The starting design is a 120-residue nanobody (VHH) against the UPF0178 protein SSP2038 from Staphylococcus saprophyticus subsp. saprophyticus.

Target sequence: MTQVIIDGDACPVTNSIIELTKGTGIFVTVVRSFSHFSTVIQPEHVNIIYVDDGPDAVDYRIVKLVHSDDLVVTQDYGLASLLLNKAKIVMHHKGFIYNQENINTLLEQRHASAQFRKSGGRTKGPAAFTEEDVSKFESIFSNLIHKYFLETED

Starting nanobody: QVQLQESGGGLVQPGGSLRLSCAASGLISSDNQMSWYRQAPGKERELVATTLSGGDFTQYADSVKGRFTISRDNAKNTVSLQMNSLKPEDTAVYYCNLLELSRGYLDKYWGQGTQVTVSS

Backbone model:
């Protein structure tokens, strides 16, 4: 059995994942802090797990939940680094897959940007998440789940 | 195998109170989340209240804040919903839900529901 785990406090593609997994036998587990509590009803294949608002509480819960056949969606490079040897796929909501080759570069860029801001410099904020970004994620995610998670049908 | 049993439903007048209880049978891990849901006739099921295994963290739907209180007794593996100032719109079947993390696996359990009717 395969699940998709979502780092849910700031994920802009949660609804896309839920829709693309409906009826496939894949479960979706959304982990979010209590500050993001919502009464919105989700389909039967979706579980919402709440954690307290403490730092890294979401990350610790995801590490506890993850199995080697799972796909994890997170924008947190530190969490992604921890999960590379624990999950089958670790994916960013922009549609790219984390791996050993790119993770160090991403962490170095984050560190360099933080150090630049400490010295009084300015860095460009994240670009707005567009409909094109959603379509890109959906295309890549859909191909991944068919290739790696639904091939048990054959 | 965990089984959930709700109790405490019934007929009450507007402005009245009821206390629902949900008992979990079987072995459950200390790492769990318990919730109350409700479903009125002809409407979709909605989340009413959630609490974590420690009982210190609770959240409520806006429609019940200030009137309902979720609490749990971990020694008895029960969760309760104290419902005060009941209104006709609170009429529904109330369901207990358990999400349990056991050895890294997530299990979901539902009770069979208990009817709450608020009518004069």
């Amino acid at each position: 059995m395969t699940q998709v785990i979502i780092d849910g406090d700031a994920c802009p593609v949660t609804n896309s994942i839920i829709e693309l997994t409906k009826g496939t036998g894949i479960f979706v587990t959304v982990v979010r802090s209590f500050s993001h509590f919502s009464t919105v009803i989700q389909p039967e294949h979706v579980n919402i797990i709440y954690v307290d608002d403490g730092p890294d509480a979401v990350d610790y819960r995801i590490v506890k939940l993850v199995h080697s056949d799972d796909l994890v969606v997170t924008q947190d490079y530190g969490l992604a680094s921890l999960l590379l040897n624990k999950a089958k796929i670790v994916m960013h909501h922009k549609g790219f897959i984390y791996n050993q080759e790119n993770i160090n570069t991403l962490l170095e860029q984050r560190h360099a940007s933080a150090q630049f801001r400490k010295s009084g410099g300015r860095t460009k904020g994240p670009a707005a998440f567009t409909e094109e970004d959603v379509s890109k994620f959906e295309s890549i995610f859909s191909n991944l789940i068919h290739k790696y998670f639904l091939e048990t049908e054959d | 195998q965990v089984q959930l049993q709700e109790s405490g439903g019934g007929l009450v007048q507007p402005g009245g109170s009821l206390r629902l209880s949900c008992a979990a049978s079987g072995l459950i891990s200390s790492d769990n989340q318990m919730s109350w849901y409700r479903q009125a006739p002809g409407k979709e099921r909605e989340l009413v209240a959630t609490t974590l295994s420690g009982g210190d963290f609770t959240q409520y739907a806006d429609s019940v804040k200030g009137r309902f209180t979720i609490s749990r007794d971990n020694a008895k593996n029960t969760v309760s919903l104290q419902m005060n100032s009941l209104k006709p719109e609170d009429t529904a079947v109330y369901y207990c839900n358990l999400l349990e993390l056991s050895r890294g696996y997530l299990d979901k359990y539902w009770g069979q529901g208990t009817q709450v009717t608020v009518s004069s």

All structures and effects described here come from computation, with none measured by experiment. Numbering runs sequentially along each chain and follows no antibody scheme.

In the binder's CDR1, Asp31 forms salt bridges with target Arg61 and Lys64, and Gln33 hydrogen-bonds to a target strand. In CDR2, Thr50, Leu52, Phe57 and Gln59 gather around target Phe34. Framework Tyr37 rests on target Ile41, and framework Leu47 on target Phe37 and Thr39. CDR3 stretches from target Lys64, Leu65 and His67 across to target Asn47 and Ile49, with binder Lys108 also reaching the backbone of target Glu44 and Val46. Each round starts from the best design so far, called the parent.

## Round 1: D31G

D31G, in CDR1, is computed to be strongly unfavorable. Glycine removes the carboxylate that pairs with Arg61 and Lys64 on a target helix, and the nanobody can no longer be placed reliably. The salt bridges probably help anchor it.

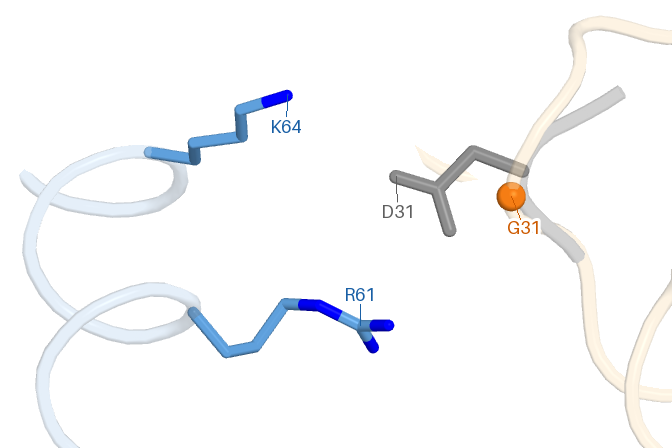
D31G near target Arg61 and Lys64, with the old side chain gray, the new one orange and target residues blue. In every panel, a dashed line is a polar contact in that particular model; the text follows the consensus of the predictions, so the two can differ.

## Round 2: L52A

Predicted binding is reduced by L52A in CDR2. Leucine lies against target Phe34, Tyr50 and Val51, whereas alanine only grazes Phe34, and binder Thr50 loses its packing on that ring too. A methyl group seems too small for this hydrophobic patch.

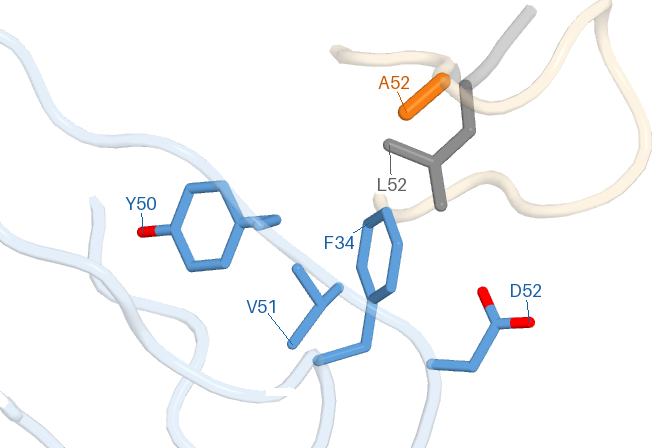
L52A with target Phe34, Tyr50, Val51 and Asp52.

## Round 3: Q33W

With Q33W in CDR1, predicted binding is sharply reduced. Glutamine hydrogen-bonds to the backbone of target Ile48 and Tyr50, while the tryptophan variant has no dependable docking geometry. An amide can both donate and accept hydrogen bonds along a strand, a role the bulky indole is unlikely to fill.

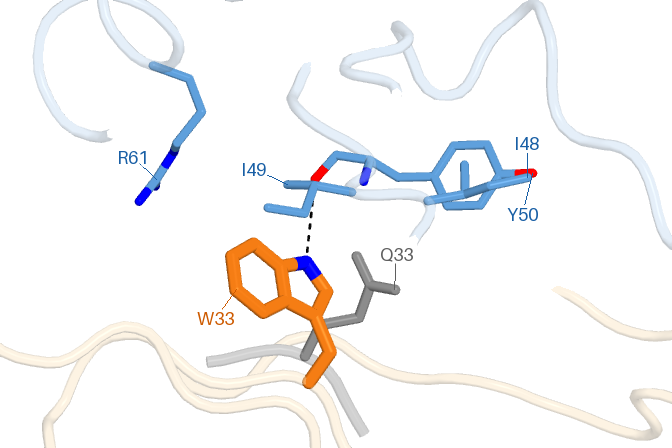
Q33W with target Ile48, Ile49, Tyr50 and Arg61.

## Round 4: F57L

The CDR2 change F57L is computed to be favorable and enters the parent. Leucine keeps the contacts that phenylalanine makes with target Phe34 and Asp52. In addition, binder Thr50 now reaches target Phe37, and binder Gln59 hydrogen-bonds to the backbone of target Phe34. The smaller side chain may let its neighbors settle closer to this target loop.

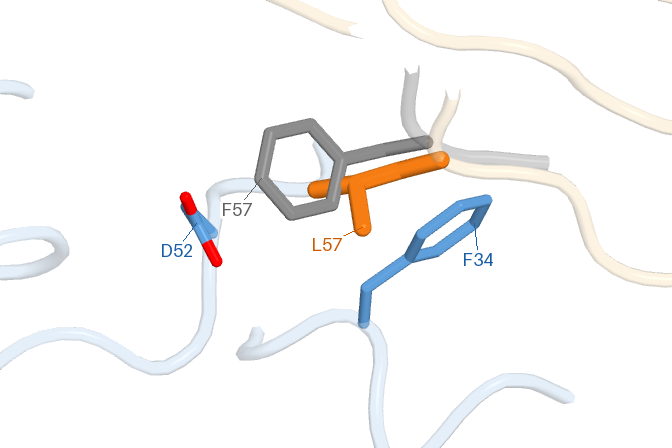
F57L beside target Phe34 and Asp52.

## Round 5: T50R

T50R, also in CDR2, greatly reduces predicted binding. Threonine sits against target Phe34 and Phe37, and with arginine the arrangement of the complex becomes uncertain. A long, charged side chain probably finds neither room nor a partner among these rings.

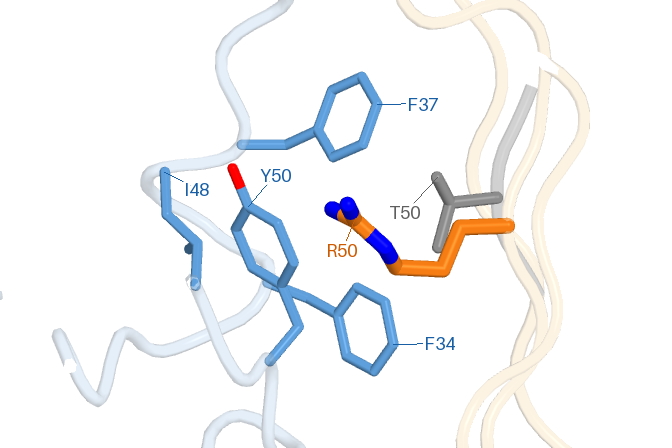
T50R with target Phe34, Phe37, Ile48 and Tyr50.

## Round 6: L57V

L57V is computed to be unfavorable. Valine still meets target Phe34 and Asp52, but the contacts that binder Thr50 and Gln59 gained in round 4 disappear. Shrinking this position is thus no general remedy, and leucine's particular shape appears to support the surrounding fit.

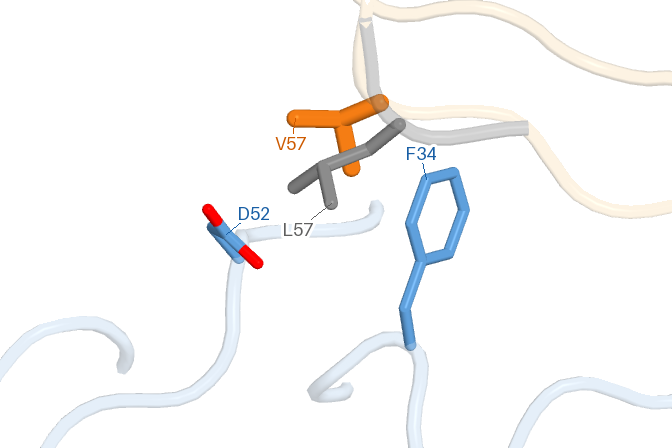
L57V beside target Phe34 and Asp52.

## Round 7: T58D

Predicted binding is much reduced by T58D in CDR2. Both residues merely brush target Phe34, yet binder Thr50 loses target Phe37 and binder Gln59 loses its backbone hydrogen bond. The effect looks indirect, although the contacts do not explain why it exceeds that of round 6.

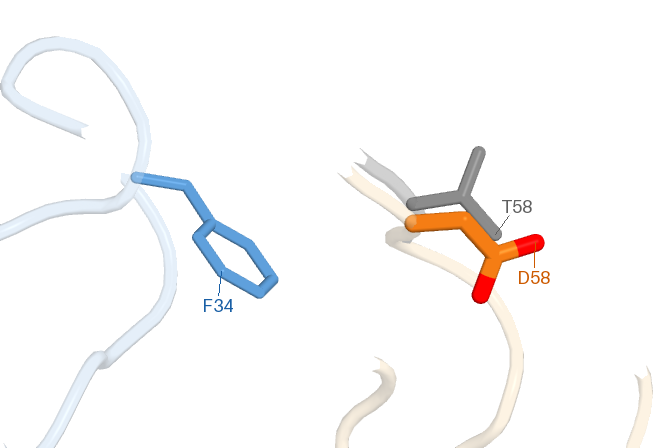
T58D near target Phe34.

## Round 8: T50N/L52I/T58G

Together, T50N/L52I/T58G are computed to be highly unfavorable. Asn50 only skims the target rings that threonine packed against, Ile52 keeps target Phe34 and Val51 but misses target Tyr50, and Gly58 makes no lasting contact. Binder Leu57 also comes away from both its partners, and framework Leu47 from target Thr39. CDR2 seems to loosen as a whole, and no single change can be blamed.

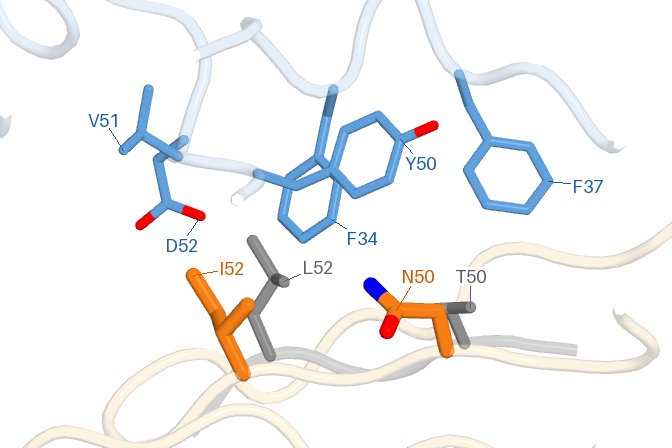
L52I and T50N with target Phe34, Phe37, Tyr50, Val51 and Asp52.

## Round 9: D31K

D31K reduces predicted binding severely. The salt-bridging aspartate gives way to a positive charge, and no trustworthy placement emerges. Repulsion from target Arg61 and Lys64 is plausible, though the glycine result suggests that losing the acid is damaging enough.

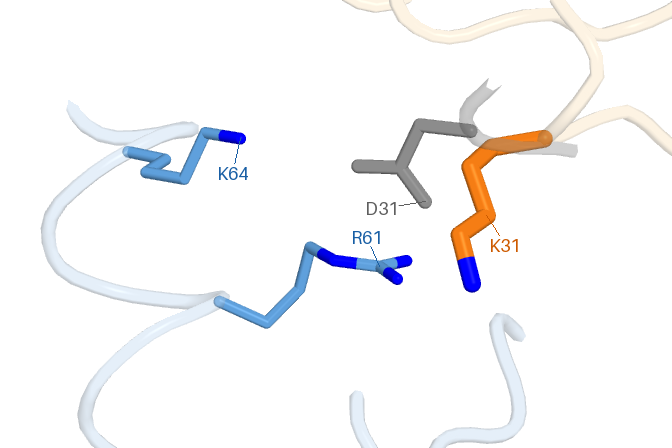
D31K near target Arg61 and Lys64.

## Round 10: L101Y/L106V/K108R

Predicted binding is improved by L101Y/L106V/K108R in CDR3, and all three pass into the parent. Where Leu101 touched target Lys64 and Leu65, Tyr101 spans target Ile49, Arg61 and Leu65, linking strand and helix. Val106 keeps target Asn47 but gives up Ile49. Arg108 retains the hydrogen bond to target Asn47 and adds bonds to the backbone of target Glu44 and Val46, which lysine made at the start but not in the outgoing parent.

Elsewhere, binder Asp31 gains packing on target Arg61, while binder Gly104 loses its bond to target His67. The broad ring and the guanidinium group are both plausible contributors, but this round cannot separate the changes.

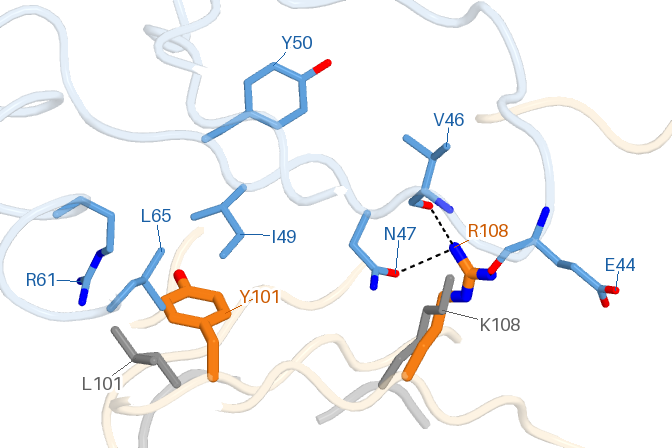
K108R and L101Y with target Glu44, Val46, Asn47, Ile49, Arg61 and Leu65.

## Round 11: R108Y

R108Y is computed to be very unfavorable. Tyrosine makes only glancing contact with target Asn47, and the hydrogen bonds to that residue and to the backbone of target Glu44 and Val46 are gone. The site appears to suit a flexible hydrogen-bond donor better than a rigid ring.

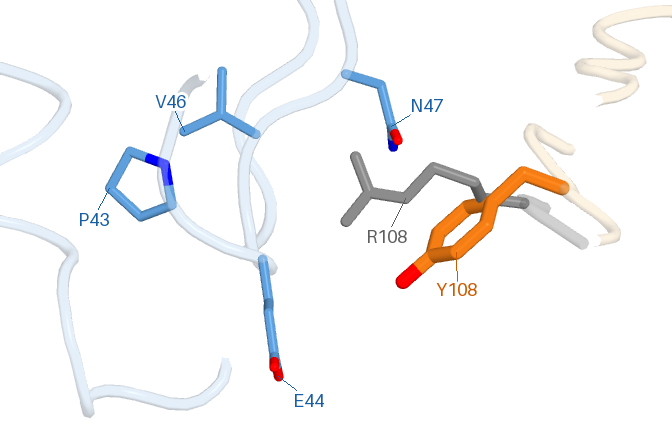
R108Y with target Pro43, Glu44, Val46 and Asn47.

## Round 12: L99F/R103Y/G104R

The CDR3 set L99F/R103Y/G104R leaves predicted binding greatly reduced. Phe99 adds target Ile49 to leucine's contact with target Asn47, and Tyr103 rests on target Lys64, which arginine only brushed. Arg104 lies against target His67 but lacks glycine's main-chain hydrogen bond to the backbone of target Leu65. Binder Asp31 also loses its packing on target Arg61. The added side-chain contacts may come at the cost of a loop shape that glycine allows, although that change is not tested alone.

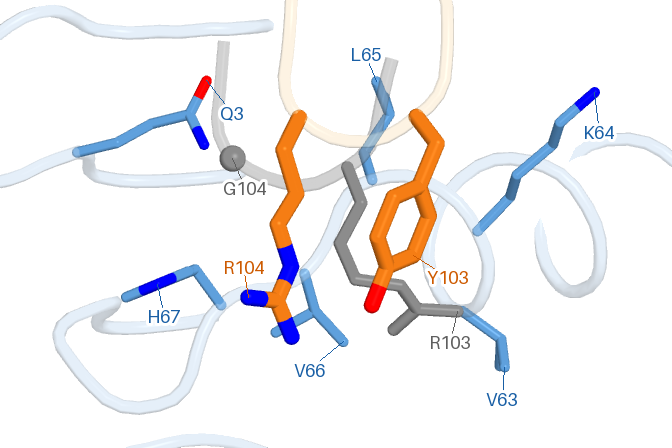
G104R and R103Y with target Val63, Lys64, Leu65, Val66 and His67.

## Round 13: D31E/L57K/T58M

With D31E/L57K/T58M, predicted binding is essentially unchanged, and the parent stays. Glu31 preserves both salt bridges, though not the packing on target Arg61. Lys57 meets target Phe34 and Asp52 as leucine does, and Met58 is as marginal to the interface as threonine. Binder Arg108 gains a salt bridge with target Glu44. Each replacement may keep the chemistry that matters, or gains and losses may cancel.

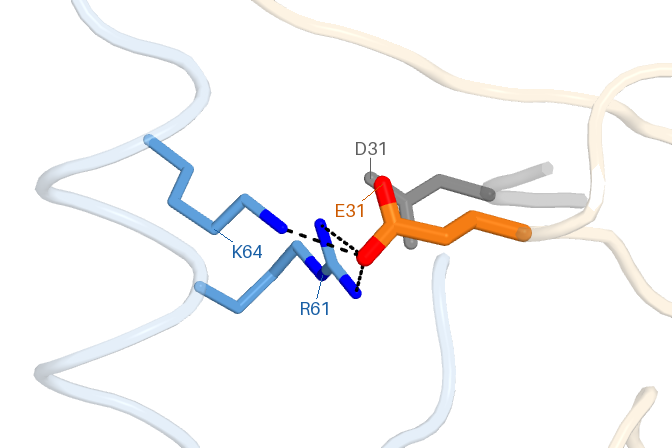
D31E near target Arg61 and Lys64.

## Round 14: T50I/Y105R

T50I/Y105R is computed to be favorable and becomes the parent. Ile50 keeps threonine's contacts with target Phe34 and Phe37 and adds target Tyr50. In CDR3, Tyr105 only grazed target Leu65, and Arg105 has no persistent partner. Binder Arg103 gains a hydrogen bond to the backbone of target Val63, while binder Gln59 and Arg108 lose theirs to target Phe34 and Val46, respectively.

A compact hydrophobic residue among aromatic rings is an appealing explanation, consistent with the arginine and asparagine variants at binder position 50. A contribution from Y105R cannot be excluded.

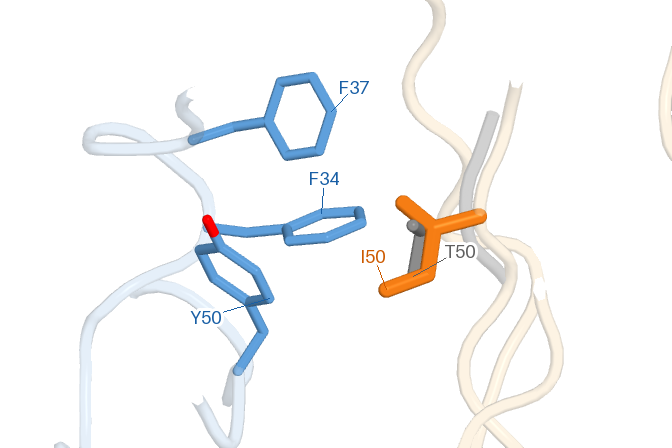
T50I with target Phe34, Phe37 and Tyr50.

## Round 15: V106L

Restoring the starting residue with V106L reduces predicted binding. Leucine touches target Thr29 and Ile49 as well as valine's partner, Asn47, but binder Arg103 loses its bond to target Val63. The extra bulk may shift CDR3 and cost more than the added packing returns.

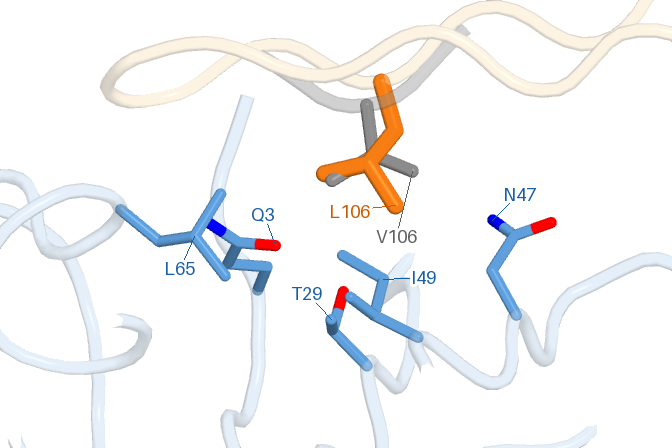
V106L with target Gln3, Thr29, Asn47, Ile49 and Leu65.

## Round 16: Y101L/R103G/V106W

Y101L/R103G/V106W is computed to be strongly unfavorable. Leu101 meets only target Lys64, abandoning tyrosine's span from strand to helix. Gly103 lacks arginine's hydrogen bonds to the backbone of target Val63 and Val66, and Trp106 trades target Asn47 for Ile49. Binder Gly104 switches its backbone bond from target Leu65 to His67, and binder Asp31 loses packing on target Arg61. CDR3 seems to be reseated, with each change's share unknown.

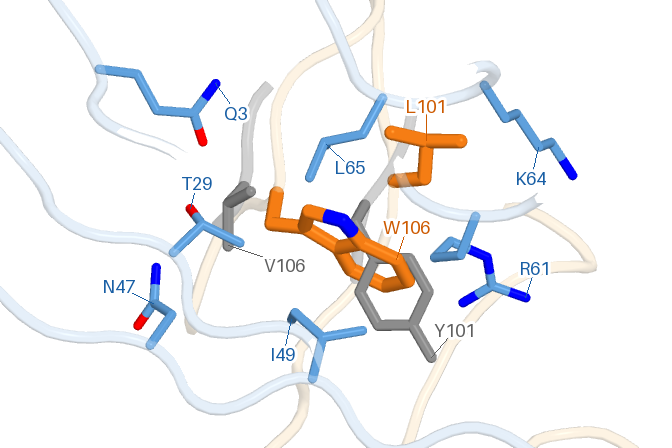
V106W and Y101L with target Asn47, Ile49, Arg61, Lys64 and Leu65.

## Round 17: D31K/L99F

Predicted binding is sharply reduced by D31K/L99F. Lys31 puts a positive charge close to target Arg61 in place of the salt bridges, while Phe99 contacts target Asn47 as leucine does. Binder Arg103 loses its bonds to the target backbone. Given round 9, the charge reversal is the likelier cause.

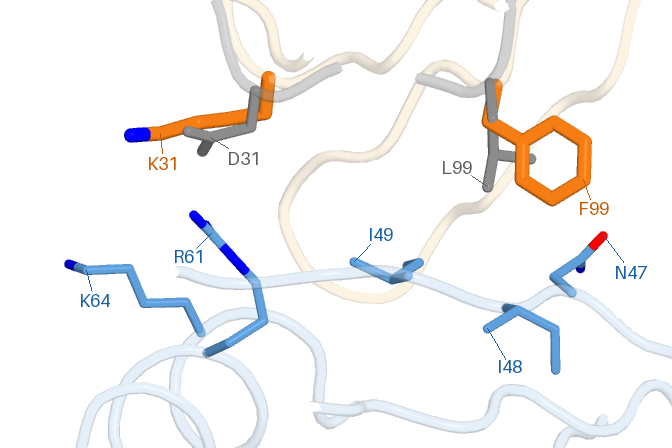
D31K and L99F with target Asn47, Ile48, Ile49, Arg61 and Lys64.

## Round 18: R108D

R108D is computed to be unfavorable. Arginine hydrogen-bonds to target Asn47, which aspartate scarcely reaches. As with tyrosine at this position, the loss of a long, flexible donor probably accounts for the result.

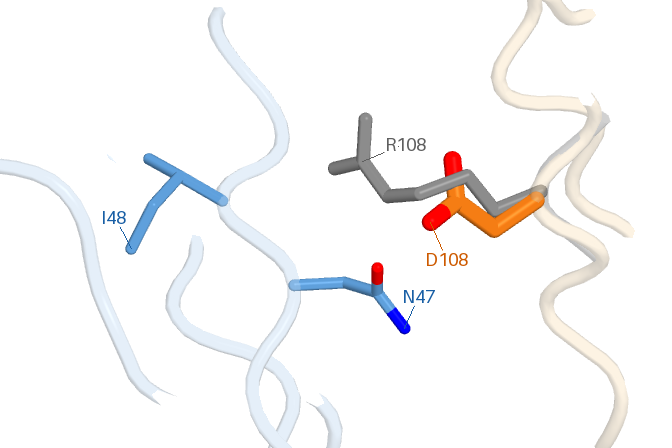
R108D near target Asn47 and Ile48.

## The final design

The best design is the parent from round 14, carrying T50I/F57L/L101Y/Y105R/L106V/K108R. Its predicted binding is greatly improved over the start, and its interface is modelled with confidence.

Final nanobody: QVQLQESGGGLVQPGGSLRLSCAASGLISSDNQMSWYRQAPGKERELVAITLSGGDLTQYADSVKGRFTISRDNAKNTVSLQMNSLKPEDTAVYYCNLLEYSRGRVDRYWGQGTQVTVSS

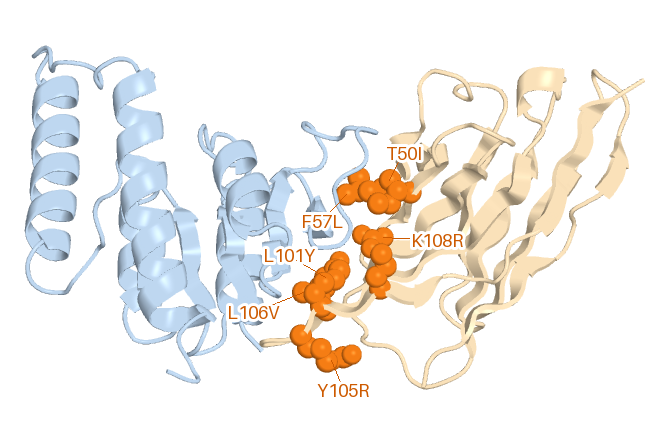
The final complex, with the target pale blue, the binder pale orange and side chains that differ from the start as orange spheres.

## What the target wants

In CDR1, the predictions favor an acid at binder position 31, facing target Arg61 and Lys64. Aspartate serves, and glutamate appears tolerated in the one combination tried. They also favor Gln33, whose amide bonds to the target strand.

Around target Phe34, Phe37 and Tyr50, they favor medium-sized aliphatic side chains, namely binder Ile50, Leu52 and Leu57. In CDR3, the preferred combination has Tyr101 spanning strand and helix, Arg103 and Gly104 bonding to the target backbone, a compact Val106, and a long donor such as Arg108 beside target Asn47.

The computed results argue against removing or reversing the charge at binder position 31, and against tryptophan at 33, arginine at 50, alanine at 52, valine at 57, aspartate at 58, and tyrosine or aspartate at 108. They also discourage added bulk in CDR3 when the new packing comes at the expense of hydrogen bonds to the target backbone.